The target is a retrotransposon gag domain-containing protein from Austropuccinia psidii MF-1, the myrtle rust fungus, and the sequence studied may be one domain of it. The site is a largely helical surface on which hydrophobic side chains lie among polar and charged ones. The binder is a nanobody of 115 residues.

Target sequence: MKAPECLDGTQPFKVRNFIQSCQLIFHNDPEKFSQDRNKVLYATSFLIDRTAKWIEPYLSNLTNQDPNYLLNSWKLFQSQLSTSFGDPNEVRKAEEELDSLRMEEGGHVSLYISFFRSLVS

Starting nanobody: QVQLVESGGGLVQAGGSLRLSCAASGFTGDPLLTAWYRQAPGKEREWVAAIFLIGDNIKYADSVKGRFTISRDNAKNTVYLQMNSLKPEDTAVYYCYVVDDRPYWGQGTQVTVSA

Here is the predicted structure of the unmutated complex.
Amino acid sequence: MKAPECLDGTQPFKVRNFIQSCQLIFHNDPEKFSQDRNKVLYATSFLIDRTAKWIEPYLSNLTNQDPNYLLNSWKLFQSQLSTSFGDPNEVRKAEEELDSLRMEEGGHVSLYISFFRSLVS
Amino acid sequence: QVQLVESGGGLVQAGGSLRLSCAASGFTGDPLLTAWYRQAPGKEREWVAAIFLIGDNIKYADSVKGRFTISRDNAKNTVYLQMNSLKPEDTAVYYCYVVDDRPYWGQGTQVTVSA
Repeated sequence: MKAPECLDGTQPFKVRNFIQSCQLIFHNDPEKFSQDRNKVLYATSFLIDRTAKWIEPYLSNLTNQDPNYLLNSWKLFQSQLSTSFGDPNEVRKAEEELDSLRMEEGGHVSLYISFFRSLVS
Repeated sequence: QVQLVESGGGLVQAGGSLRLSCAASGFTGDPLLTAWYRQAPGKEREWVAAIFLIGDNIKYADSVKGRFTISRDNAKNTVYLQMNSLKPEDTAVYYCYVVDDRPYWGQGTQVTVSA
């Protein structure tokens, strides 16, 4: 499985592809990526320039165990990477499309929405 | 069985140099991250430097930039911390920290820099 391209933060359209590439890698090695921290550290290995500067303050506290700390949540990492460097129109369009669909129980639909956003290339 | 062995610590005068080594064994692949931490008496443990899975991605704490260099020898599964221009405030126990399937800590090596 090919490693993701390095992400320098200058091309917003590449953020979604970067996240999807990481998730394919995680899927192919679920034992190594059973914890979100390993997912975020893997992705961090490919951050350069602007994205490296963005994550750098969090690297000063690699032993932080707070589940709301950026390095400890793949969901939070994706969200903040997309907000900071991604295409805001893609997120808004995906939300508009999902709003037009009928919703089942919130928990199942919420997982589906997250999974759909993370897999669509 | 995972083992981390730090070495290279010692007593040195200010302005001197030391090279720390962290030899890793028992890992089945390349670690996601190897880092050095240090802890001075009465202080919290602080990060010093890190080298990621891709060896070109290296980060340093501001207090050591330009003086310390982290490097990796993949053939020996060893990460080095070259410490130059040492200052008394660099005195601490230095710990190797490796993330593979989970985090692992070495037992530490003492570095003492006399004025």

Residues are numbered sequentially along each chain, not by an antibody scheme. All structures and effects described here come from computation, and none from experiment.

In the starting model, CDR1 lies against the target's Lys32, Asn38, Leu41 and Tyr42, and CDR2 follows the stretch from Tyr42 to Phe46 and reaches Leu59. CDR3 meets the target's Lys32, Asn38, Leu41 and Thr63, while framework side chains cover its Leu59, Ser60, Leu62 and Thr63. Each round changes only the nanobody and is compared with the running best, initially this design.

## Round 1: positions 52 and 97

Tyrosine in place of Phe52, together with leucine in place of Tyr97, lowers predicted affinity. In the running best, Phe52 of CDR2 rests on the target's Thr44, Ser45 and Leu59, and Tyr97 of CDR3 on its Thr63. The variant cannot be placed reliably, so its contacts are unknown. The added hydroxyl may be awkward to bury, or the leucine too short.

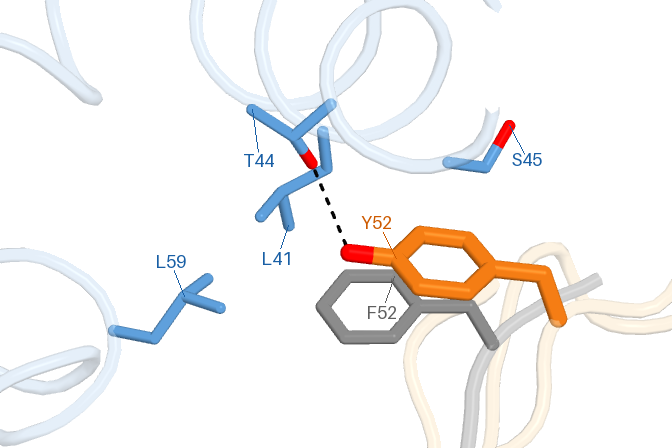
Tyrosine in place of Phe52, with the old side chain gray, the new one orange and the target's Leu41, Thr44, Ser45 and Leu59 blue. Throughout, dashed lines are the polar contacts of just the one model drawn; the discussion ignores those that don't recur across predictions.

## Round 2: positions 32 and 52

With alanine in place of Leu32 and histidine in place of Phe52, predicted affinity is far lower. Leu32 of CDR1 normally lies against the target's Lys32, Asn38 and Tyr42. No dependable binding mode emerges, perhaps because alanine strips away most of that side chain while histidine brings a smaller, more polar ring to the target's Leu59.

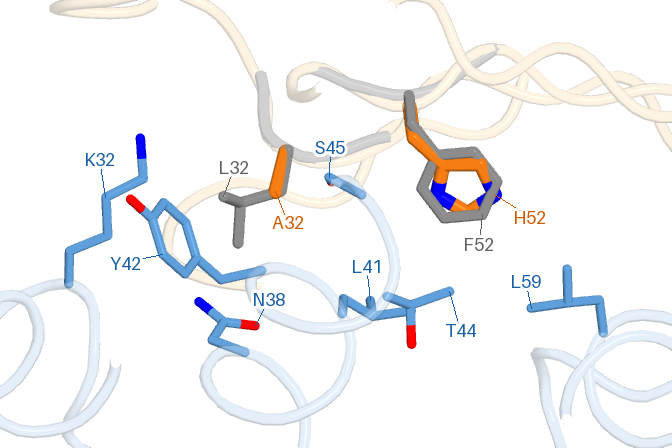
Histidine in place of Phe52 and alanine in place of Leu32, laid onto the earlier pose near the target's Lys32, Asn38, Tyr42, Thr44, Ser45 and Leu59.

## Round 3: positions 53 and 99

This round puts alanine in place of Leu53 and threonine in place of Val99, and predicted affinity falls. Leu53 of CDR2 contacts the target's Tyr42, and Val99 of CDR3 its Leu41. The variant's position is uncertain, but both changes remove nonpolar surface: threonine keeps valine's shape while trading a methyl for a hydroxyl, plausibly a poor neighbour for leucine.

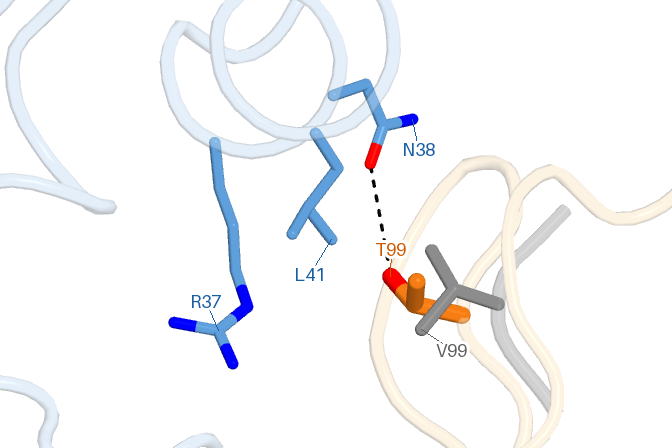
Threonine in place of Val99, beside the target's Arg37, Asn38 and Leu41.

## Round 4: positions 52 and 100

Predicted affinity is lower with isoleucine in place of Phe52 and serine in place of Asp100. Asp100 of CDR3 forms a salt bridge with the target's Lys32 and a backbone hydrogen bond to its Asn38. Serine cannot supply the charge, and isoleucine lacks the flat face of a ring. Either loss could matter, and the model is too uncertain to show what replaces the old contacts.

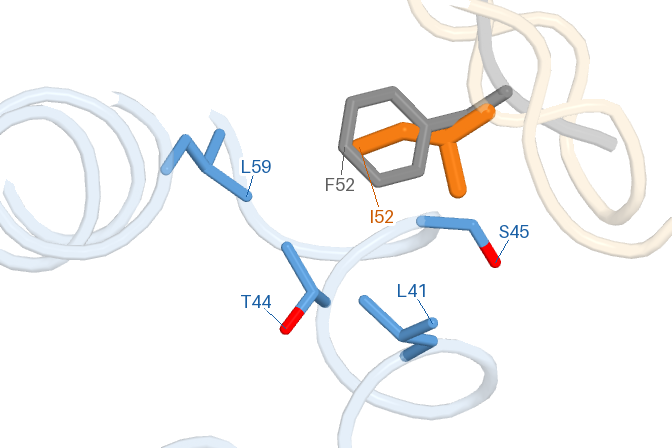
Isoleucine in place of Phe52, with the target's Leu41, Thr44, Ser45 and Leu59.

## Round 5: positions 35 and 102

Proline in place of Ala35 and glutamine in place of Arg102 give lower predicted affinity. Ala35 only grazes the target's Leu62, and Arg102 its Asn38, so the old contacts explain little, and the new ones cannot be assigned. Proline may disturb the strand at the end of CDR1.

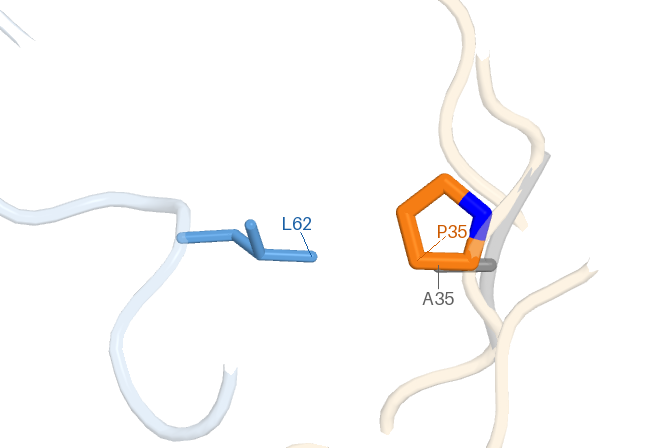
Proline in place of Ala35, laid onto the earlier pose beside the target's Leu62.

## Round 6: positions 32, 35, 57 and 59

The variant has asparagine in place of Leu32, leucine in place of Ala35, lysine in place of Asn57 and glutamate in place of Lys59. Its predicted affinity is much lower. In CDR2 of the running best, Asn57 hydrogen-bonds to the backbone of the target's Thr44 and Ser45, and Lys59 leans on the target's Leu59. No trustworthy complex is obtained. Possible causes include lost hydrophobic contact at 32, crowding at 35, lost hydrogen bonds at 57 and a negative charge brought near the target's Glu56.

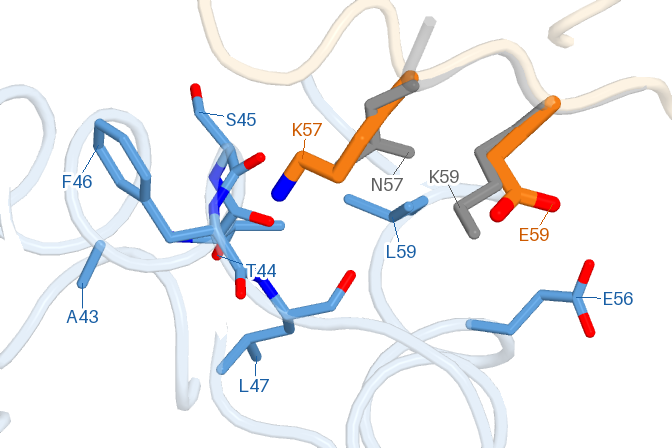
Glutamate in place of Lys59 and lysine in place of Asn57, laid onto the earlier pose near the target's Thr44, Ser45, Glu56 and Leu59.

## Round 7: positions 32, 54, 56 and 103

Isoleucine in place of Leu32, histidine in place of Ile54, proline in place of Asp56 and glutamate in place of Pro103 make predicted affinity far higher. Ile32 keeps leucine's partners and adds the target's Leu41. His54 in CDR2 touches the target's Tyr42 as well as Phe46, an aromatic pair that plausibly suits a flat ring. Two positions without a steady partner acquire one: Pro56 meets the target's Cys6, and Glu103 in CDR3 forms a salt bridge with its Arg37.

Elsewhere, the binder's Asn57 gains a backbone-to-backbone hydrogen bond with the target's Ser45, and Tyr97 a hydrogen bond to the target's Arg37. The gain belongs to the four changes as a set, and all pass into the running best.

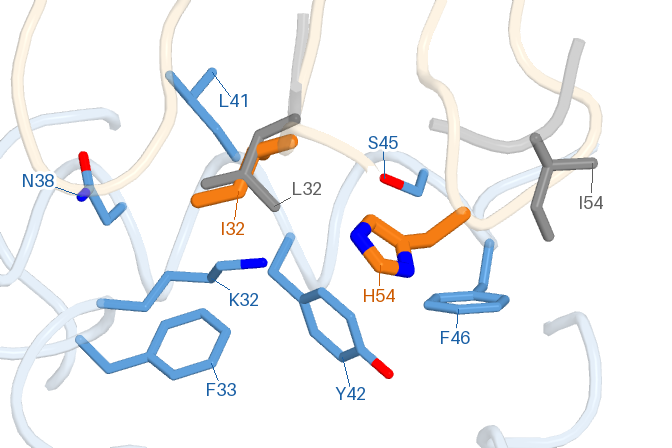
Isoleucine in place of Leu32 and histidine in place of Ile54, with the target's Lys32, Asn38, Leu41, Tyr42 and Phe46.

## Round 8: positions 32, 55, 59 and 100

Next come valine in place of Ile32, leucine in place of Gly55, alanine in place of Lys59 and proline in place of Asp100. Predicted affinity drops sharply, and no reliable arrangement is found. Valine shortens a well-engaged side chain, alanine cannot span the target's Ala52, Glu56 and Leu59 as lysine does, and proline removes the charge paired with the target's Lys32. Leucine may also strain the CDR2 turn, where glycine brushes the target's Ser45 and Phe46.

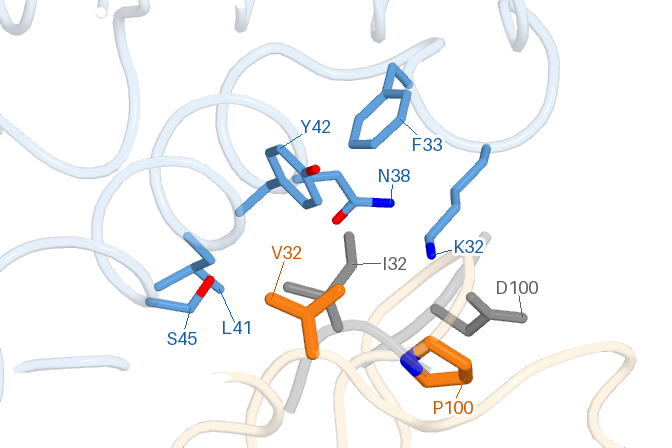
Valine in place of Ile32 and proline in place of Asp100, near the target's Lys32, Asn38, Leu41 and Tyr42.

## Round 9: positions 32 and 54

Restoring leucine in place of Ile32 and isoleucine in place of His54 leaves predicted affinity far lower. Leu32 no longer reaches the target's Leu41, although Ile54 still touches its Tyr42 and Phe46. The binder also loses the backbone bond from Asn57 to the target's Ser45, and a salt bridge from framework Lys65 to the target's Glu56. Since Pro56 and Glu103 remain, the pair Ile32 and His54 evidently matters, though their shares cannot be separated.

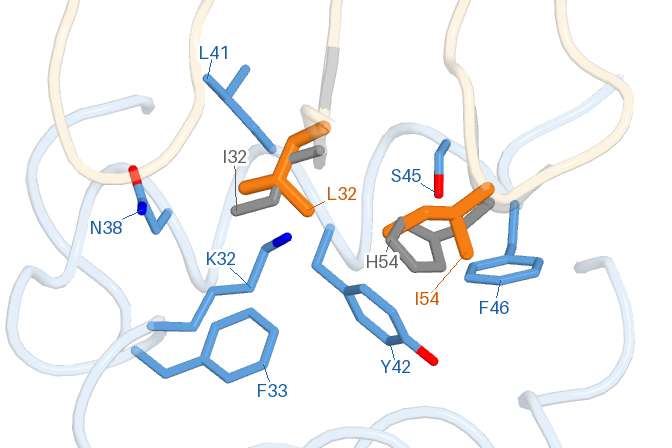
Leucine in place of Ile32 and isoleucine in place of His54, with the target's Lys32, Asn38, Leu41, Tyr42 and Phe46.

## Round 10: position 57

Predicted affinity is higher with leucine in place of Asn57. The asparagine's hydrogen bonds to the backbone of the target's Thr44 and Leu47 disappear, but leucine settles against Thr44 and Ser45 and preserves the backbone-to-backbone bond with Ser45. The binder's Lys59 gains a salt bridge with the target's Glu56, while Ile32 leaves the target's Tyr42. A well-fitted nonpolar side chain appears to be worth more here than the amide's bonds. Leu57 joins the running best.

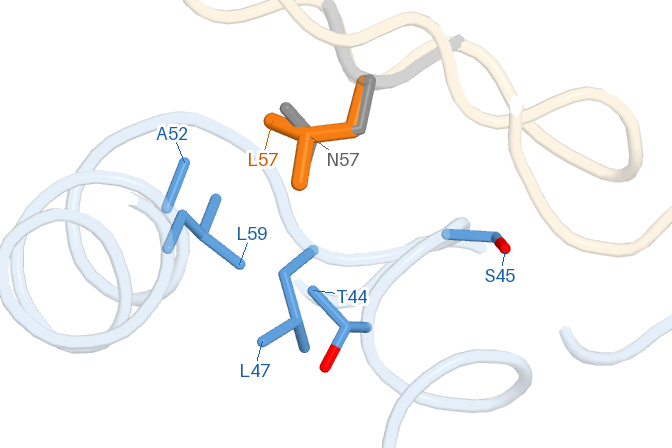
Leucine in place of Asn57, among the target's Thr44, Ser45, Leu47, Ala52 and Leu59.

## Round 11: position 57

Isoleucine in place of Leu57 results in much lower predicted affinity. It touches the target's Thr44, Ser45 and Leu47, but the backbone bond to Ser45 is gone, and the binder's Lys59 parts from the target's Ala52. Isoleucine branches at the beta carbon, which may crowd the main chain where asparagine and leucine both allow it to pair with the target.

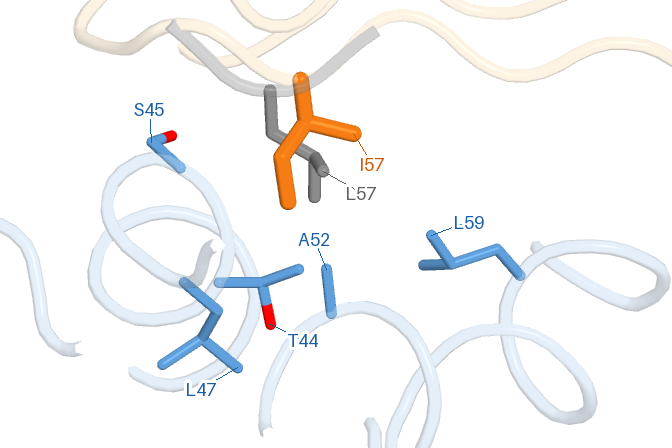
Isoleucine in place of Leu57, with the target's Thr44, Ser45, Leu47, Ala52 and Leu59.

## Round 12: positions 30, 33, 55 and 101

With glutamate in place of Asp30, phenylalanine in place of Leu33, histidine in place of Gly55 and tyrosine in place of Asp101, predicted affinity is far lower. In CDR1, Glu30 retains the backbone bond to the target's Lys32, and Phe33 the contacts with its Leu41 and Leu62. Tyr101 in CDR3 reaches the target's Glu31 and Lys32, where aspartate only skimmed Asn38.

CDR2, however, loosens. His55 makes only glancing contacts, and His54, Pro56 and Leu57 lose the target's Tyr42, Cys6 and Thr44 respectively. Bulk at position 55 may displace the loop, though that change is not isolated.

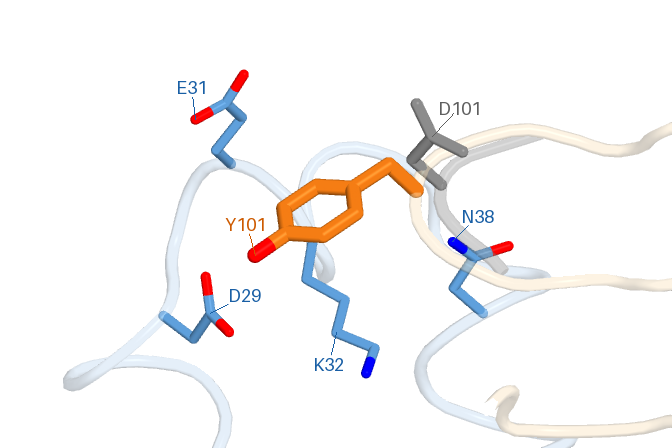
Tyrosine in place of Asp101, near the target's Asp29, Glu31, Lys32 and Asn38.

## Round 13: positions 53 and 99

Phenylalanine in place of Leu53 and phenylalanine in place of Val99 raise predicted affinity. Position 53 has no steady partner before or after, whereas Phe99 extends valine's contact with the target's Leu41 to Arg37 and Asn38. The broader ring is the more visible explanation, but an indirect effect of Phe53 remains possible.

The binder's Tyr37 gains a hydrogen bond to the backbone of the target's Leu62, Trp47 meets the target's Leu59, and Gly55 makes a backbone bond to its Ser45. The improvement comes despite the loss of the salt bridges made by Asp100 and Glu103, and of Tyr97's contact with the target's Thr63. Both phenylalanines are carried forward.

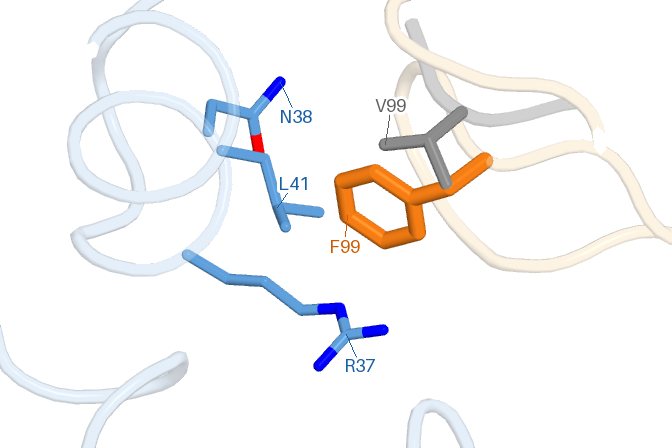
Phenylalanine in place of Val99, beside the target's Arg37, Asn38 and Leu41.

## Round 14: positions 54 and 99

Predicted affinity declines with proline in place of His54 and isoleucine in place of Phe99. Pro54 keeps the target's Tyr42 and Phe46, but Ile99 holds only its Leu41, giving up Arg37 and Asn38. The binder's Phe52 also loses the target's Leu41. This fits a preference for a broad ring at 99, although proline may contribute by constraining CDR2.

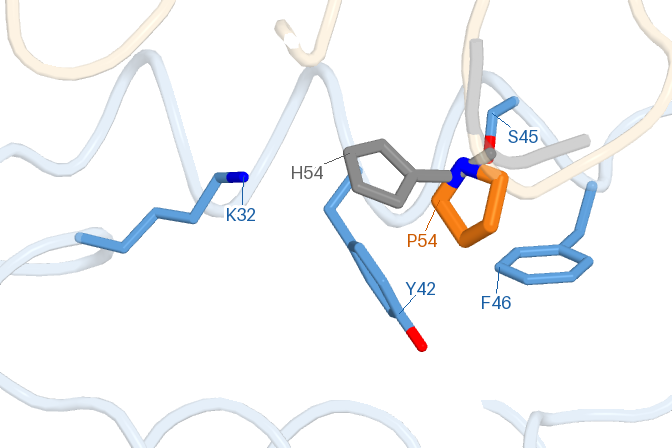
Proline in place of His54, with the target's Lys32, Tyr42, Ser45 and Phe46.

## Round 15: position 57

Isoleucine in place of Leu57, now in the newer running best, again gives far lower predicted affinity. Leucine's contacts with the target's Thr44, Ser45 and Ala52 give way to contact with Leu47 alone. The binder's residues 55 and 57 both lose their backbone bonds to Ser45, and Pro56 leaves the target's Cys6. The repeated result supports the inference that shape matters here as well as hydrophobicity.

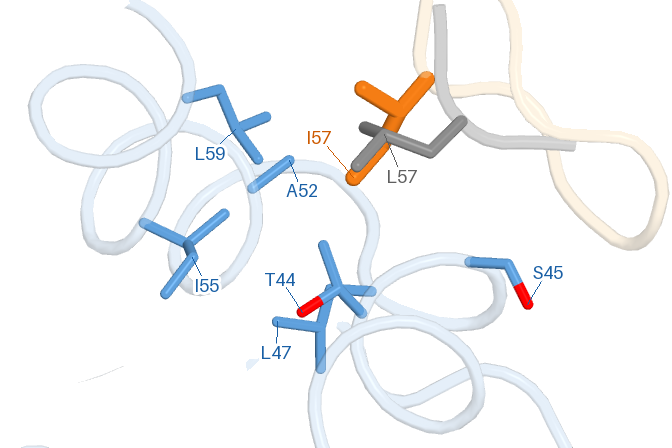
Isoleucine in place of Leu57, among the target's Thr44, Ser45, Leu47, Ala52, Ile55 and Leu59.

## Round 16: position 97

Arginine in place of Tyr97 makes predicted affinity much lower. Tyrosine hydrogen-bonds to the target's Arg37 and rests on its Leu62, whereas arginine only brushes Leu62 and Thr63. The binder's Tyr37, Trp47 and Gly55 lose the contacts gained in round 13. A flexible positive side chain seems ill suited to a place between a leucine and another arginine.

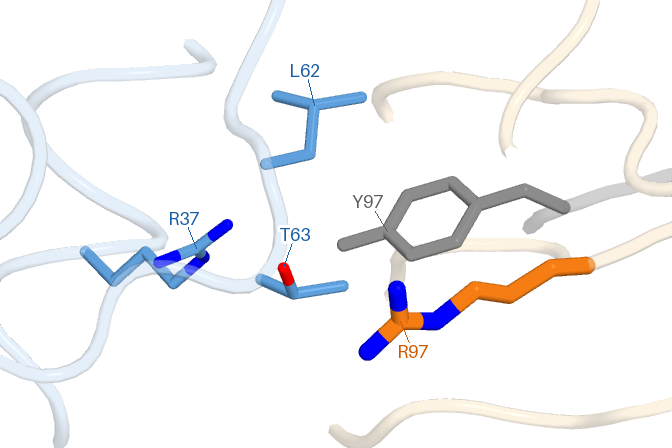
Arginine in place of Tyr97, with the target's Arg37, Leu62 and Thr63.

## Round 17: positions 52 and 97

Serine in place of Phe52, combined with arginine in place of Tyr97, yields far lower predicted affinity. Ser52 keeps only the target's Ser45, abandoning Leu41, Thr44 and Leu59, and Arg97 sits close to the like charge of the target's Arg37. The binder's Leu33 also loses the target's Leu41 and Leu62. Because Arg97 alone is already costly, the serine's share is unknown.

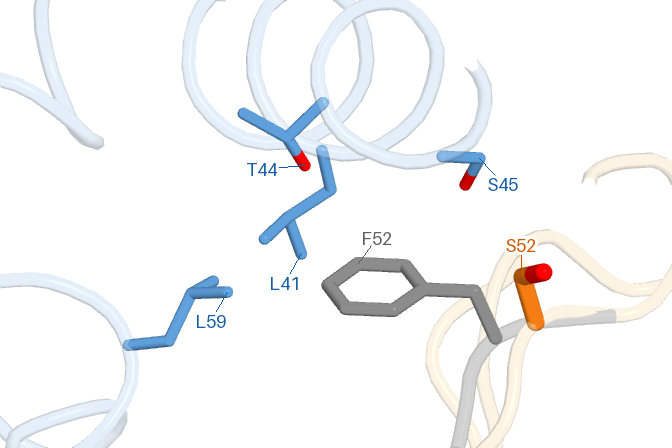
Serine in place of Phe52, with the target's Leu41, Thr44, Ser45 and Leu59.

## The best design and what the target favors

The best design is that of round 13, with far higher predicted affinity than the start and a confidently modelled interface. It carries Ile32, Phe53, His54, Pro56, Leu57, Phe99 and Glu103.

Final nanobody: QVQLVESGGGLVQAGGSLRLSCAASGFTGDPILTAWYRQAPGKEREWVAAIFFHGPLIKYADSVKGRFTISRDNAKNTVYLQMNSLKPEDTAVYYCYVFDDREYWGQGTQVTVSA

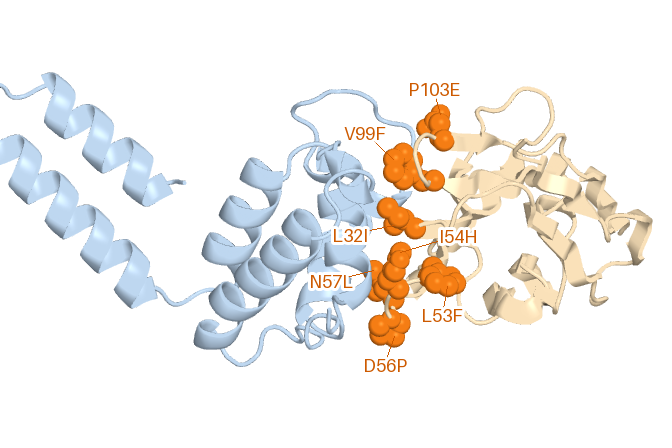
The whole final complex, with the target pale blue, the binder pale orange and the side chains that differ from the start as orange spheres.

The predictions favor hydrophobic cover for the target's Leu41, supplied by the binder's Ile32, Leu33, Phe52 and Phe99. They also favor a CDR2 held close to the target's Ser45, with backbone bonds from Gly55 and Leu57, His54 against the target's aromatic pair and Pro56 against its Cys6. The framework's Tyr37, Trp47 and Trp105 cover the target's stretch from Leu59 to Thr63, and the binder's Lys59 and Lys65 pair with the target's Glu56.

The clearest preferences, resting on single changes, are for leucine over asparagine or isoleucine at binder position 57, and for tyrosine over arginine at 97, where a ring with a hydroxyl serves both the target's Leu62 and its Arg37. The predictions thus argue against beta branching at 57 and positive charge at 97. More tentatively, since these changes come in combinations, they argue against smaller or polar side chains at 32 and 99, replacing Phe52, and adding bulk at 55.